The target was a bacterial protein N-acetyltransferase of the RimJ/RimL family.

Target sequence: MKVNLCSACDVPKLAEMNKYLIEDEKSDNPMQLVELEHRMSEFLDTDYNAYFFVEENEVVGYALVRNLPEGFYLRQFFIDRDFRRKHYGTQAFNELLKVLNTNNIGIDVLPWNERGLSFWKSLGFKEAAISMKLK

Starting minibinder sequence: QDLDLPPFDEDGPYKFLIRNPDGIEVEATKLSDRELAKLARNQVNNLRRAFGVSLTDRYSYKFERKSDDLFVLTLYDADGNELGETTFRRLKD

The two are predicted to dock like this:
Amino acid sequence: MKVNLCSACDVPKLAEMNKYLIEDEKSDNPMQLVELEHRMSEFLDTDYNAYFFVEENEVVGYALVRNLPEGFYLRQFFIDRDFRRKHYGTQAFNELLKVLNTNNIGIDVLPWNERGLSFWKSLGFKEAAISMKLK
Amino acid sequence: QDLDLPPFDEDGPYKFLIRNPDGIEVEATKLSDRELAKLARNQVNNLRRAFGVSLTDRYSYKFERKSDDLFVLTLYDADGNELGETTFRRLKD
């Protein structure tokens, strides 16, 4: 599996995959594709970078990562449904860590996302904090 | 220290191969000058973390064009010793 750094020319594909990620997570985010493109372009103008995961010349997923002074924050991580049963999630994350050259990366997981939580714990993530809101 | 980026002599965007100090390479698709500048700034953080340099430590860096297709970002400690580098190699389409 290969990890490629994205640029502005990749924003349409990144936004398309972001729309699939929103659907998979059952988010109530109502953004349309053009709005997702604008937001993705804005991310890439900041300290965020996007990476494609490529297997046999096919893009199988992406990650959106913030480069912070003392570590990284993984904001979005997506593997296309056609490739999920091939352990590509674990493989992609491990290759991403090599590219980032880090042991300091954080992620947020919604508490009702049981499948996502199990996946990240299987990779060695441990709970660091619980975010709470009044209503 | 500010990151100085030399101007490109040819029209962009270009494809780049970015190599970290451990020899791990990442391909970047068709970067513009602005995107290269952003990535160079990101690599300062990556180099600092790789060599244990905190934000409050004294350090310096230099981004240089070594040849038509090769750019090098180098991190230095407070005494001016080279700690490590990241290379950006421009590839033809």

All structures and binding outcomes described here were computed, and none was measured.

Round 1 introduced E35M and N46L into the binder's first helix. Glu35 had touched target Ser7 and the Ala8 backbone, and Asn46 had hydrogen-bonded to target Asn67. In this variant, predicted recognition of the target was far poorer than in the starting design, which remained the running best. No reliable complex emerged, so lost polar contacts were only a possible cause.

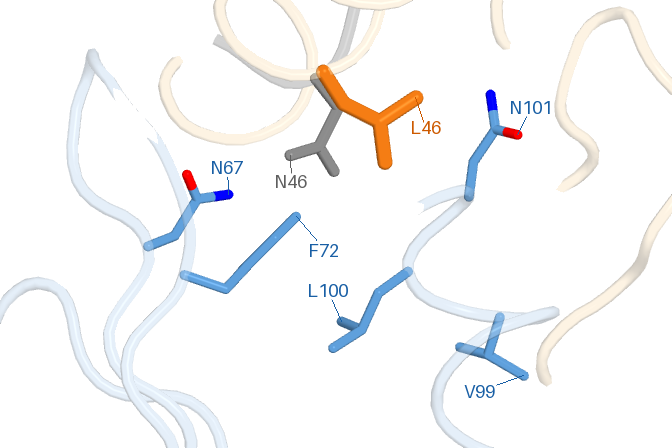
N46L near target Asn67 and Phe72, with the old side chain gray, the new one orange and target residues blue. Only one of the repeated predictions is pictured each time, with dashes for its possible hydrogen bonds; the text counts only contacts that most of the models share.

Round 2 paired V26E with R49K. Val26, on the binder's second strand, had rested against target Leu5 and Val99. Helix residue Arg49 had hydrogen-bonded to target Asn67 and the Leu68 and Pro69 backbones while lying against Glu70 and Phe72. With these mutations, the modelled association seemed to deteriorate sharply, and the binder could not be placed reliably. A charge in a hydrophobic patch, or lysine's smaller hydrogen-bonding capacity, could have been responsible.

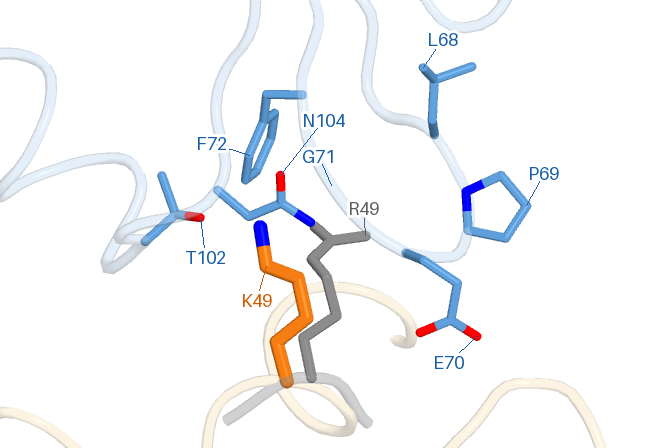
R49K, overlaid on the earlier pose, near target Leu68, Pro69, Glu70 and Phe72.

Round 3 tested N45Y, at a helix position that had only grazed target Asn67, Leu68 and Pro69. Modelling suggested that the binder lost affinity. Tyr45 settled against target Asn67 and Pro69, but binder Arg48 and Arg49 lost their hydrogen bonds to target Pro69, and Arg48 its salt bridge to target Glu70. The ring apparently disturbed the neighbouring polar network.

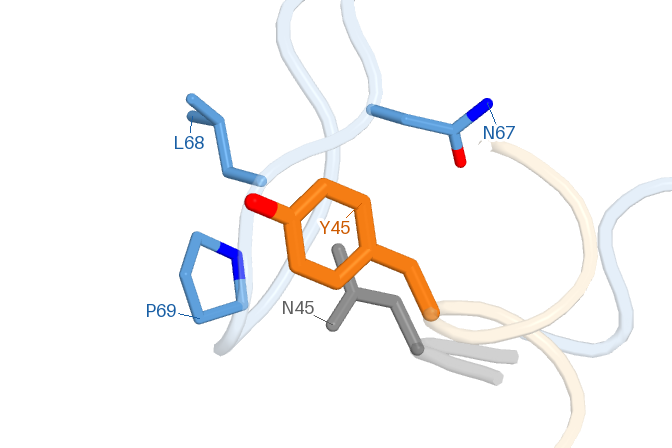
N45Y beside target Asn67, Leu68 and Pro69.

Round 4 made L55A in a binder loop, where leucine had leaned on target Pro69. In the L55A variant, predicted recognition was better, and it became the running best. The Ala55 backbone hydrogen-bonded to target Glu70, and binder Arg34 gained a salt bridge to target Asp45. The smaller side chain may have let the loop approach more closely.

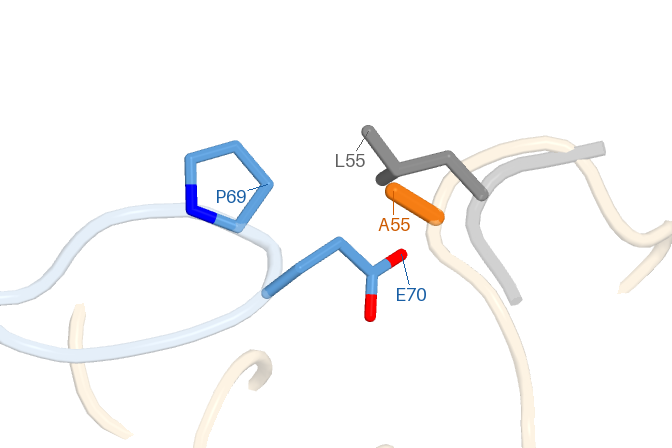
L55A beside target Pro69 and Glu70.

Round 5 added A28T and L31M. Strand residue Ala28 had contacted target Leu5, while loop residue Leu31 had scarcely reached target Ser7. With this pair, the computed association seemed to improve, and both were carried forward. Thr28 kept the Leu5 contact and Met31 lay against Ser7, perhaps helped by its flexible side chain. Binder Lys38 also replaced Arg34 as the partner of target Asp45. Neither mutation could be credited separately.

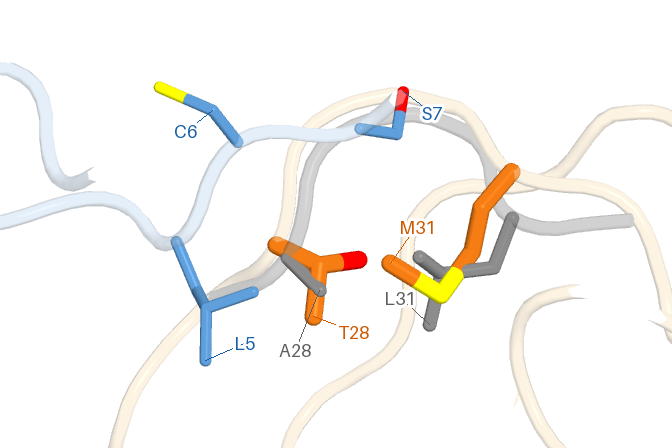
L31M and A28T near target Leu5, Cys6 and Ser7.

Round 6 tried E27Y and K38E. Strand residue Glu27 had paired backbone to backbone with target Leu5, and helix residue Lys38 had formed the salt bridge to target Asp45. Modelling indicated a large loss of affinity. Tyr27 preserved the backbone pairing, but Glu38 put a negative charge beside Asp45, making repulsion a likely contributor.

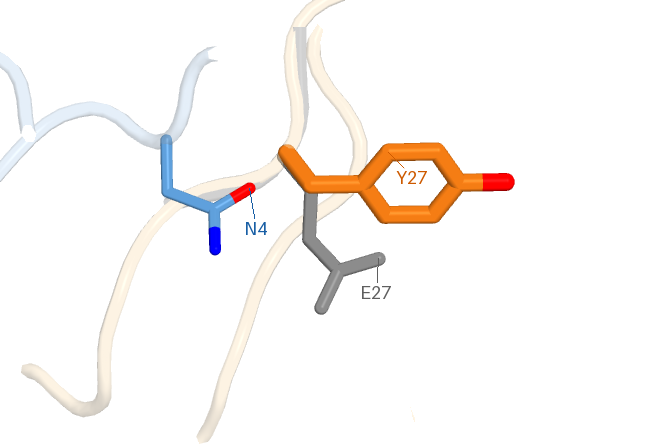
E27Y beside target Asn4.

Round 7 made L5I in a binder loop that had no lasting contact with the target. In this variant, predicted recognition was essentially intact, and the running best stayed unchanged. Isoleucine also remained off the interface, consistent with a conservative swap having little effect.

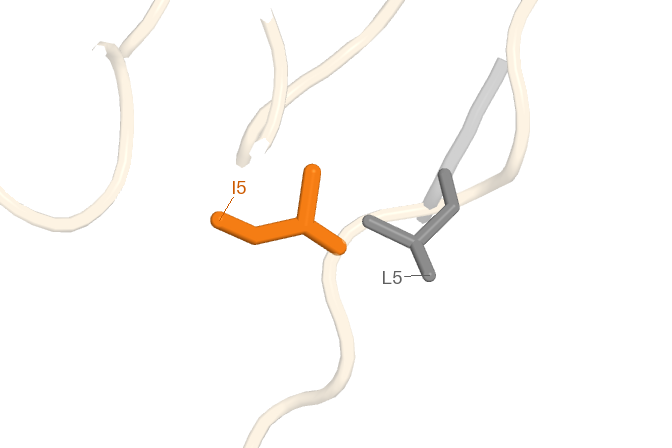
L5I in the binder, with no target residue close enough to draw.

Round 8 tested R48P. Binder Arg48 had hydrogen-bonded to the target's Pro69 backbone and formed a salt bridge with its Glu70. With R48P, the modelled association seemed to deteriorate severely, leaving no dependable complex. Proline cannot make those side-chain contacts and, lacking a backbone amide hydrogen, probably also disrupted the helix.

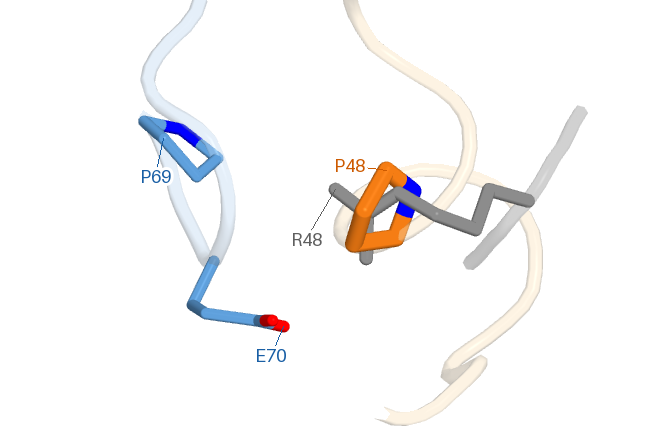
R48P, overlaid on the earlier pose, beside target Pro69 and Glu70.

Round 9 combined D22E, N42D and N45S. Loop residue Asp22 had hydrogen-bonded to target Asn101, helix residue Asn42 to target Asn49 and Asn67, and binder Asn45 by now to the Asn67 backbone. Modelling suggested that the binder lost much of its affinity. Glu22 and Ser45 hardly reached their former partners, Asp42 lost the side-chain bond to Asn67, and binder Lys38 lost its salt bridge. Several polar losses may have added up.

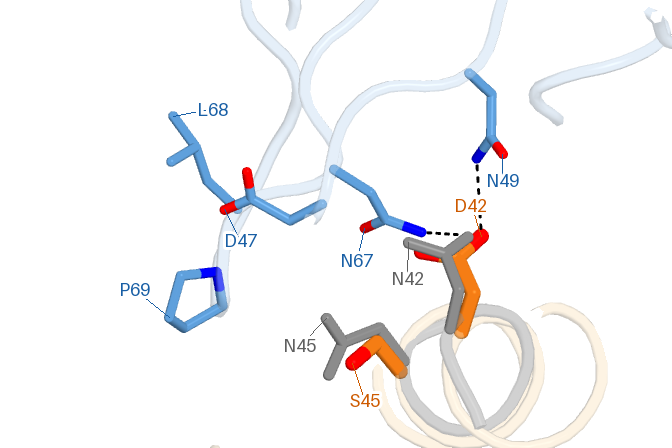
N42D and N45S near target Asp47, Asn49 and Asn67.

Round 10 brought E35A, N45K and N46Y into the helix. Glu35 had hydrogen-bonded to the target's Ala8 backbone, and both asparagines to target Asn67. Predicted recognition in this variant was far poorer. Lys45 reached target Thr46 and Asp47, and Tyr46 met target Asn49, Asn67 and Phe72. However, Ala35 made no stable contact, and binder Thr29 and Lys30 lost their bonds to target Ser7. The new contacts apparently could not offset those losses.

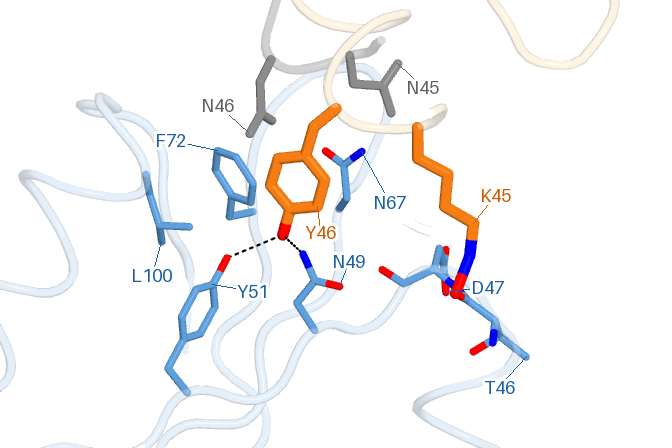
N46Y and N45K among target Thr46, Asp47, Asn49, Asn67 and Phe72.

Round 11 paired T29V with N45Q. Loop residue Thr29 had hydrogen-bonded to target Leu5, Ser7 and Asp10 and touched Phe52, while binder Asn45 had bonded to the target's Asn67 backbone. With these mutations, the computed association seemed to deteriorate greatly. Val29 kept the backbone pairing with Leu5 but lost the bonds to Ser7 and Asp10, and Gln45 lay against target Asn67 and Pro69 without hydrogen-bonding. Since valine resembles threonine in shape, the missing hydroxyl was a plausible contributor.

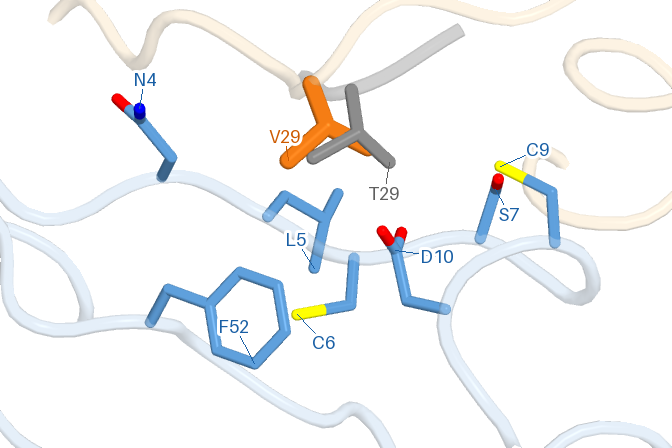
T29V among target Leu5, Ser7, Asp10 and Phe52.

Round 12 tried E35Y and R48Q, replacing the helix residues that had engaged the target's Ala8 backbone and its Pro69 and Glu70, respectively. Modelling suggested that the binder roughly retained its affinity, and the pair was not adopted. Tyr35 rested on target Ser7 and Leu44, while Gln48 made no persistent contact. Either the Arg48 contacts were dispensable or tyrosine compensated, which supported helix disruption as the explanation for R48P.

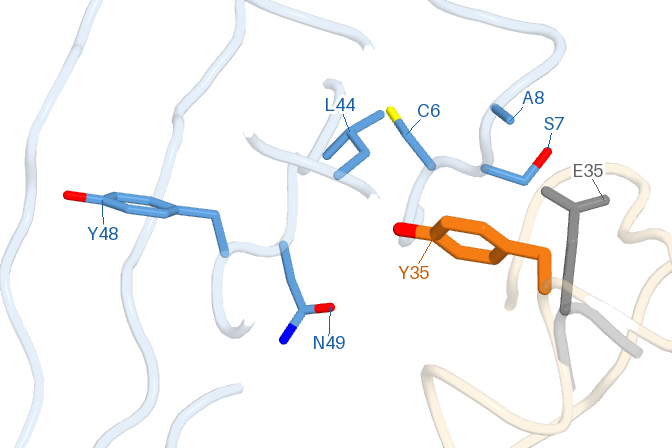
E35Y near target Ser7, Ala8 and Leu44.

Round 13 placed I18W, V26W and E27M on the binder's strands. Ile18 had brushed target Leu5, Val26 had contacted target Val99, and Glu27 had paired with the Leu5 backbone. In this variant, predicted recognition was poorer. Both tryptophans reached Leu5, and Trp26 also touched target Tyr51 and Val99, but binder Asp22 and Ile24 lost hold of target Asn101. The added bulk may have pushed that edge of the interface apart.

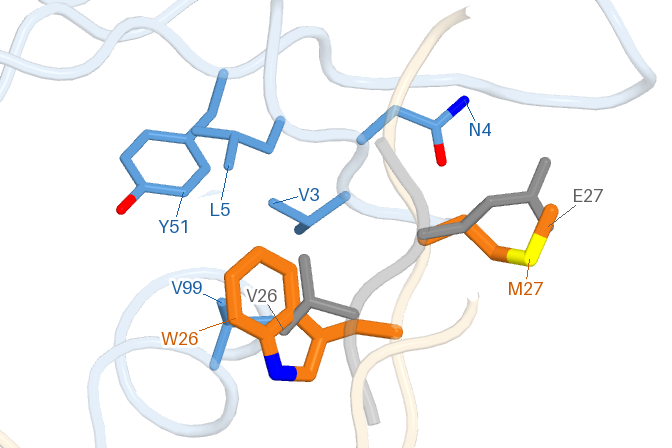
V26W and E27M near target Leu5, Tyr51 and Val99.

Round 14 combined K38A and R49Y. Lys38 had paired with target Asp45, and Arg49 had engaged target Asn67 through Glu70, plus Phe72. With this pair, the modelled association seemed to deteriorate. Ala38 lost contact, Tyr49 met target Asp47, Asn67 and Pro69, and the binder shifted, giving up hydrogen bonds to target Ser7. The two basic residues had probably helped set its orientation.

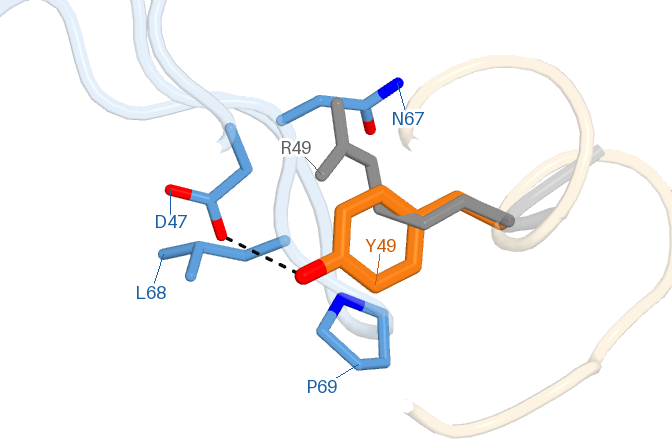
R49Y near target Asp47, Asn67 and Pro69, with the old binder overlaid on the new pose.

Round 15 tested T28V and N45V. Thr28 had sat against target Leu5, and Asn45 had hydrogen-bonded to the target's Asn67 backbone. Modelling pointed to a steep loss of affinity. Val28 still touched Leu5, while Val45 contacted target Asn67, Leu68 and Pro69 without the hydrogen bond. Binder Thr29 also lost contacts with target Ser7 and Phe52. These losses, and valine's low helix propensity at position 45, may have contributed.

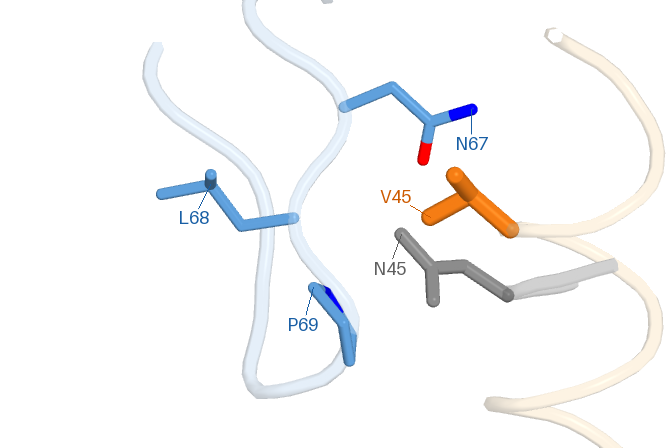
N45V beside target Asn67, Leu68 and Pro69.

Round 16 introduced F8P, N20D and K30P. Loop residue Phe8 and strand residue Asn20 had made no sustained target contact, while loop residue Lys30 had bonded through its backbone to target Ser7. In this variant, predicted recognition was better, and all three joined the running best. Asp20 hydrogen-bonded to target Asn101, Pro30 kept the Ser7 bond, and Pro8 stayed off the interface. The binder's Glu27 backbone also gained a bond to target Asn4. The added bonds or loop stiffening by proline may have helped, though no mutation was isolated.

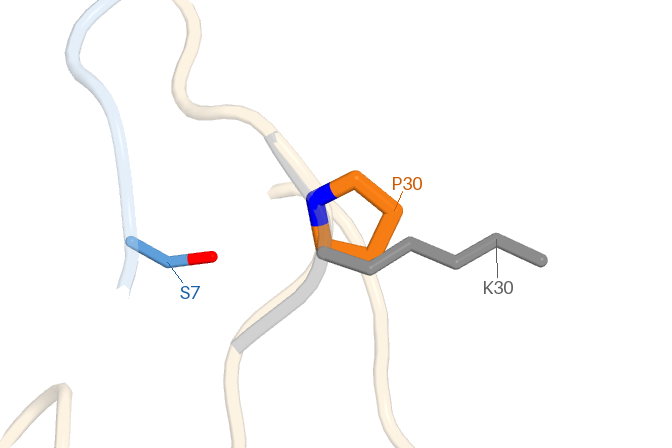
K30P beside target Ser7.

Round 17 made N42S, where the helix asparagine had hydrogen-bonded to target Asn49 and Asn67. With N42S, the computed association seemed to hold, but the running best was kept. Ser42 retained only the bond from its backbone to Asn67, so the contacts did not explain the tolerance.

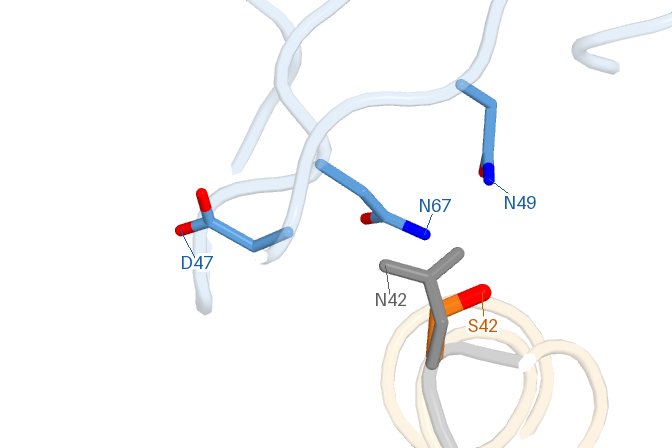
N42S near target Asp47, Asn49 and Asn67.

Round 18 combined I24P, E27G and R49F. Ile24 had touched target Val99 and Asn101. Glu27 had formed a salt bridge to target Lys2 and backbone bonds to Asn4 and Leu5, and binder Arg49 had engaged the target from Asn67 to Phe72. Modelling suggested that the binder lost a great deal of affinity, and no trustworthy placement was found. Proline and glycine may have destabilized the strand, while phenylalanine could not supply arginine's hydrogen bonds.

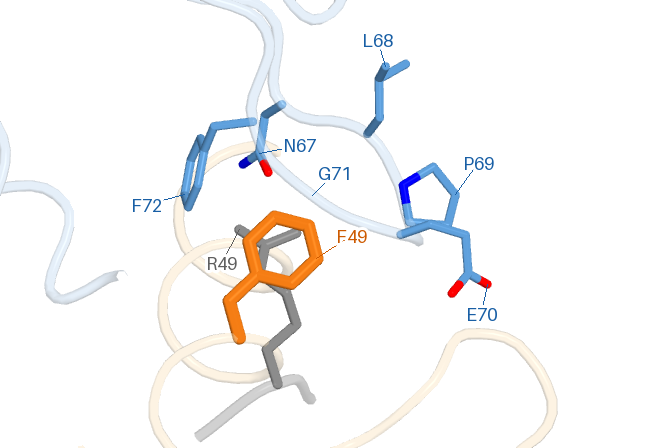
R49F near target Asn67, Pro69, Glu70 and Phe72.

The overall best design came from round 16 and carried F8P, N20D, A28T, K30P, L31M and L55A. Its predicted binding was far better than that of the start, with a confidently modelled interface.

Final sequence: QDLDLPPPDEDGPYKFLIRDPDGIEVETTPMSDRELAKLARNQVNNLRRAFGVSATDRYSYKFERKSDDLFVLTLYDADGNELGETTFRRLKD

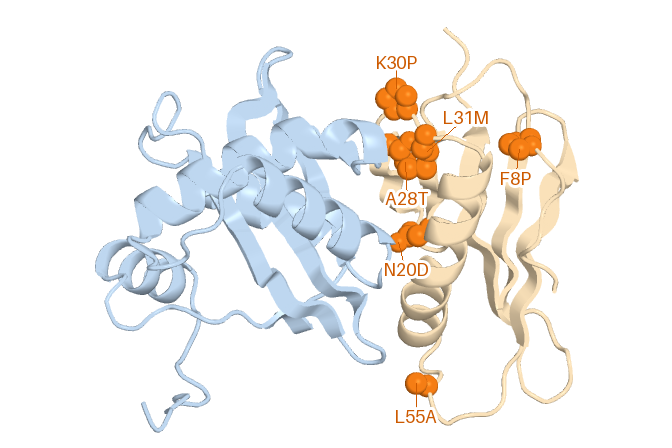
The final complex, with the target pale blue, the binder pale orange and side chains that differ from the start as orange spheres.

Overall, the predictions favored a binder whose backbone paired with target Leu5 at positions 27 and 29. Nearby, they favored modest hydrophobic side chains at 24 and 26 against target Val99, aspartates at 20 and 22 for target Asn101, and threonine at 29 for target Ser7 and Asp10. Binder Thr28, Pro30 and Met31 were favored in combinations, whereas the small Ala55 helped on its own.

On the helix, the predictions favored a positive charge at 38 facing target Asp45, asparagines at 45 and 46 for target Asn67, and arginine at 49 along the target's Asn67 to Phe72 segment, although most of that evidence came from combined mutations. Serine was tolerated at 42, as were Tyr35 and Gln48 together. The predictions argued against proline within the helix or pairing strand, acidic residues facing target Asp45 or Val99, and trading established hydrogen bonds for extra bulk.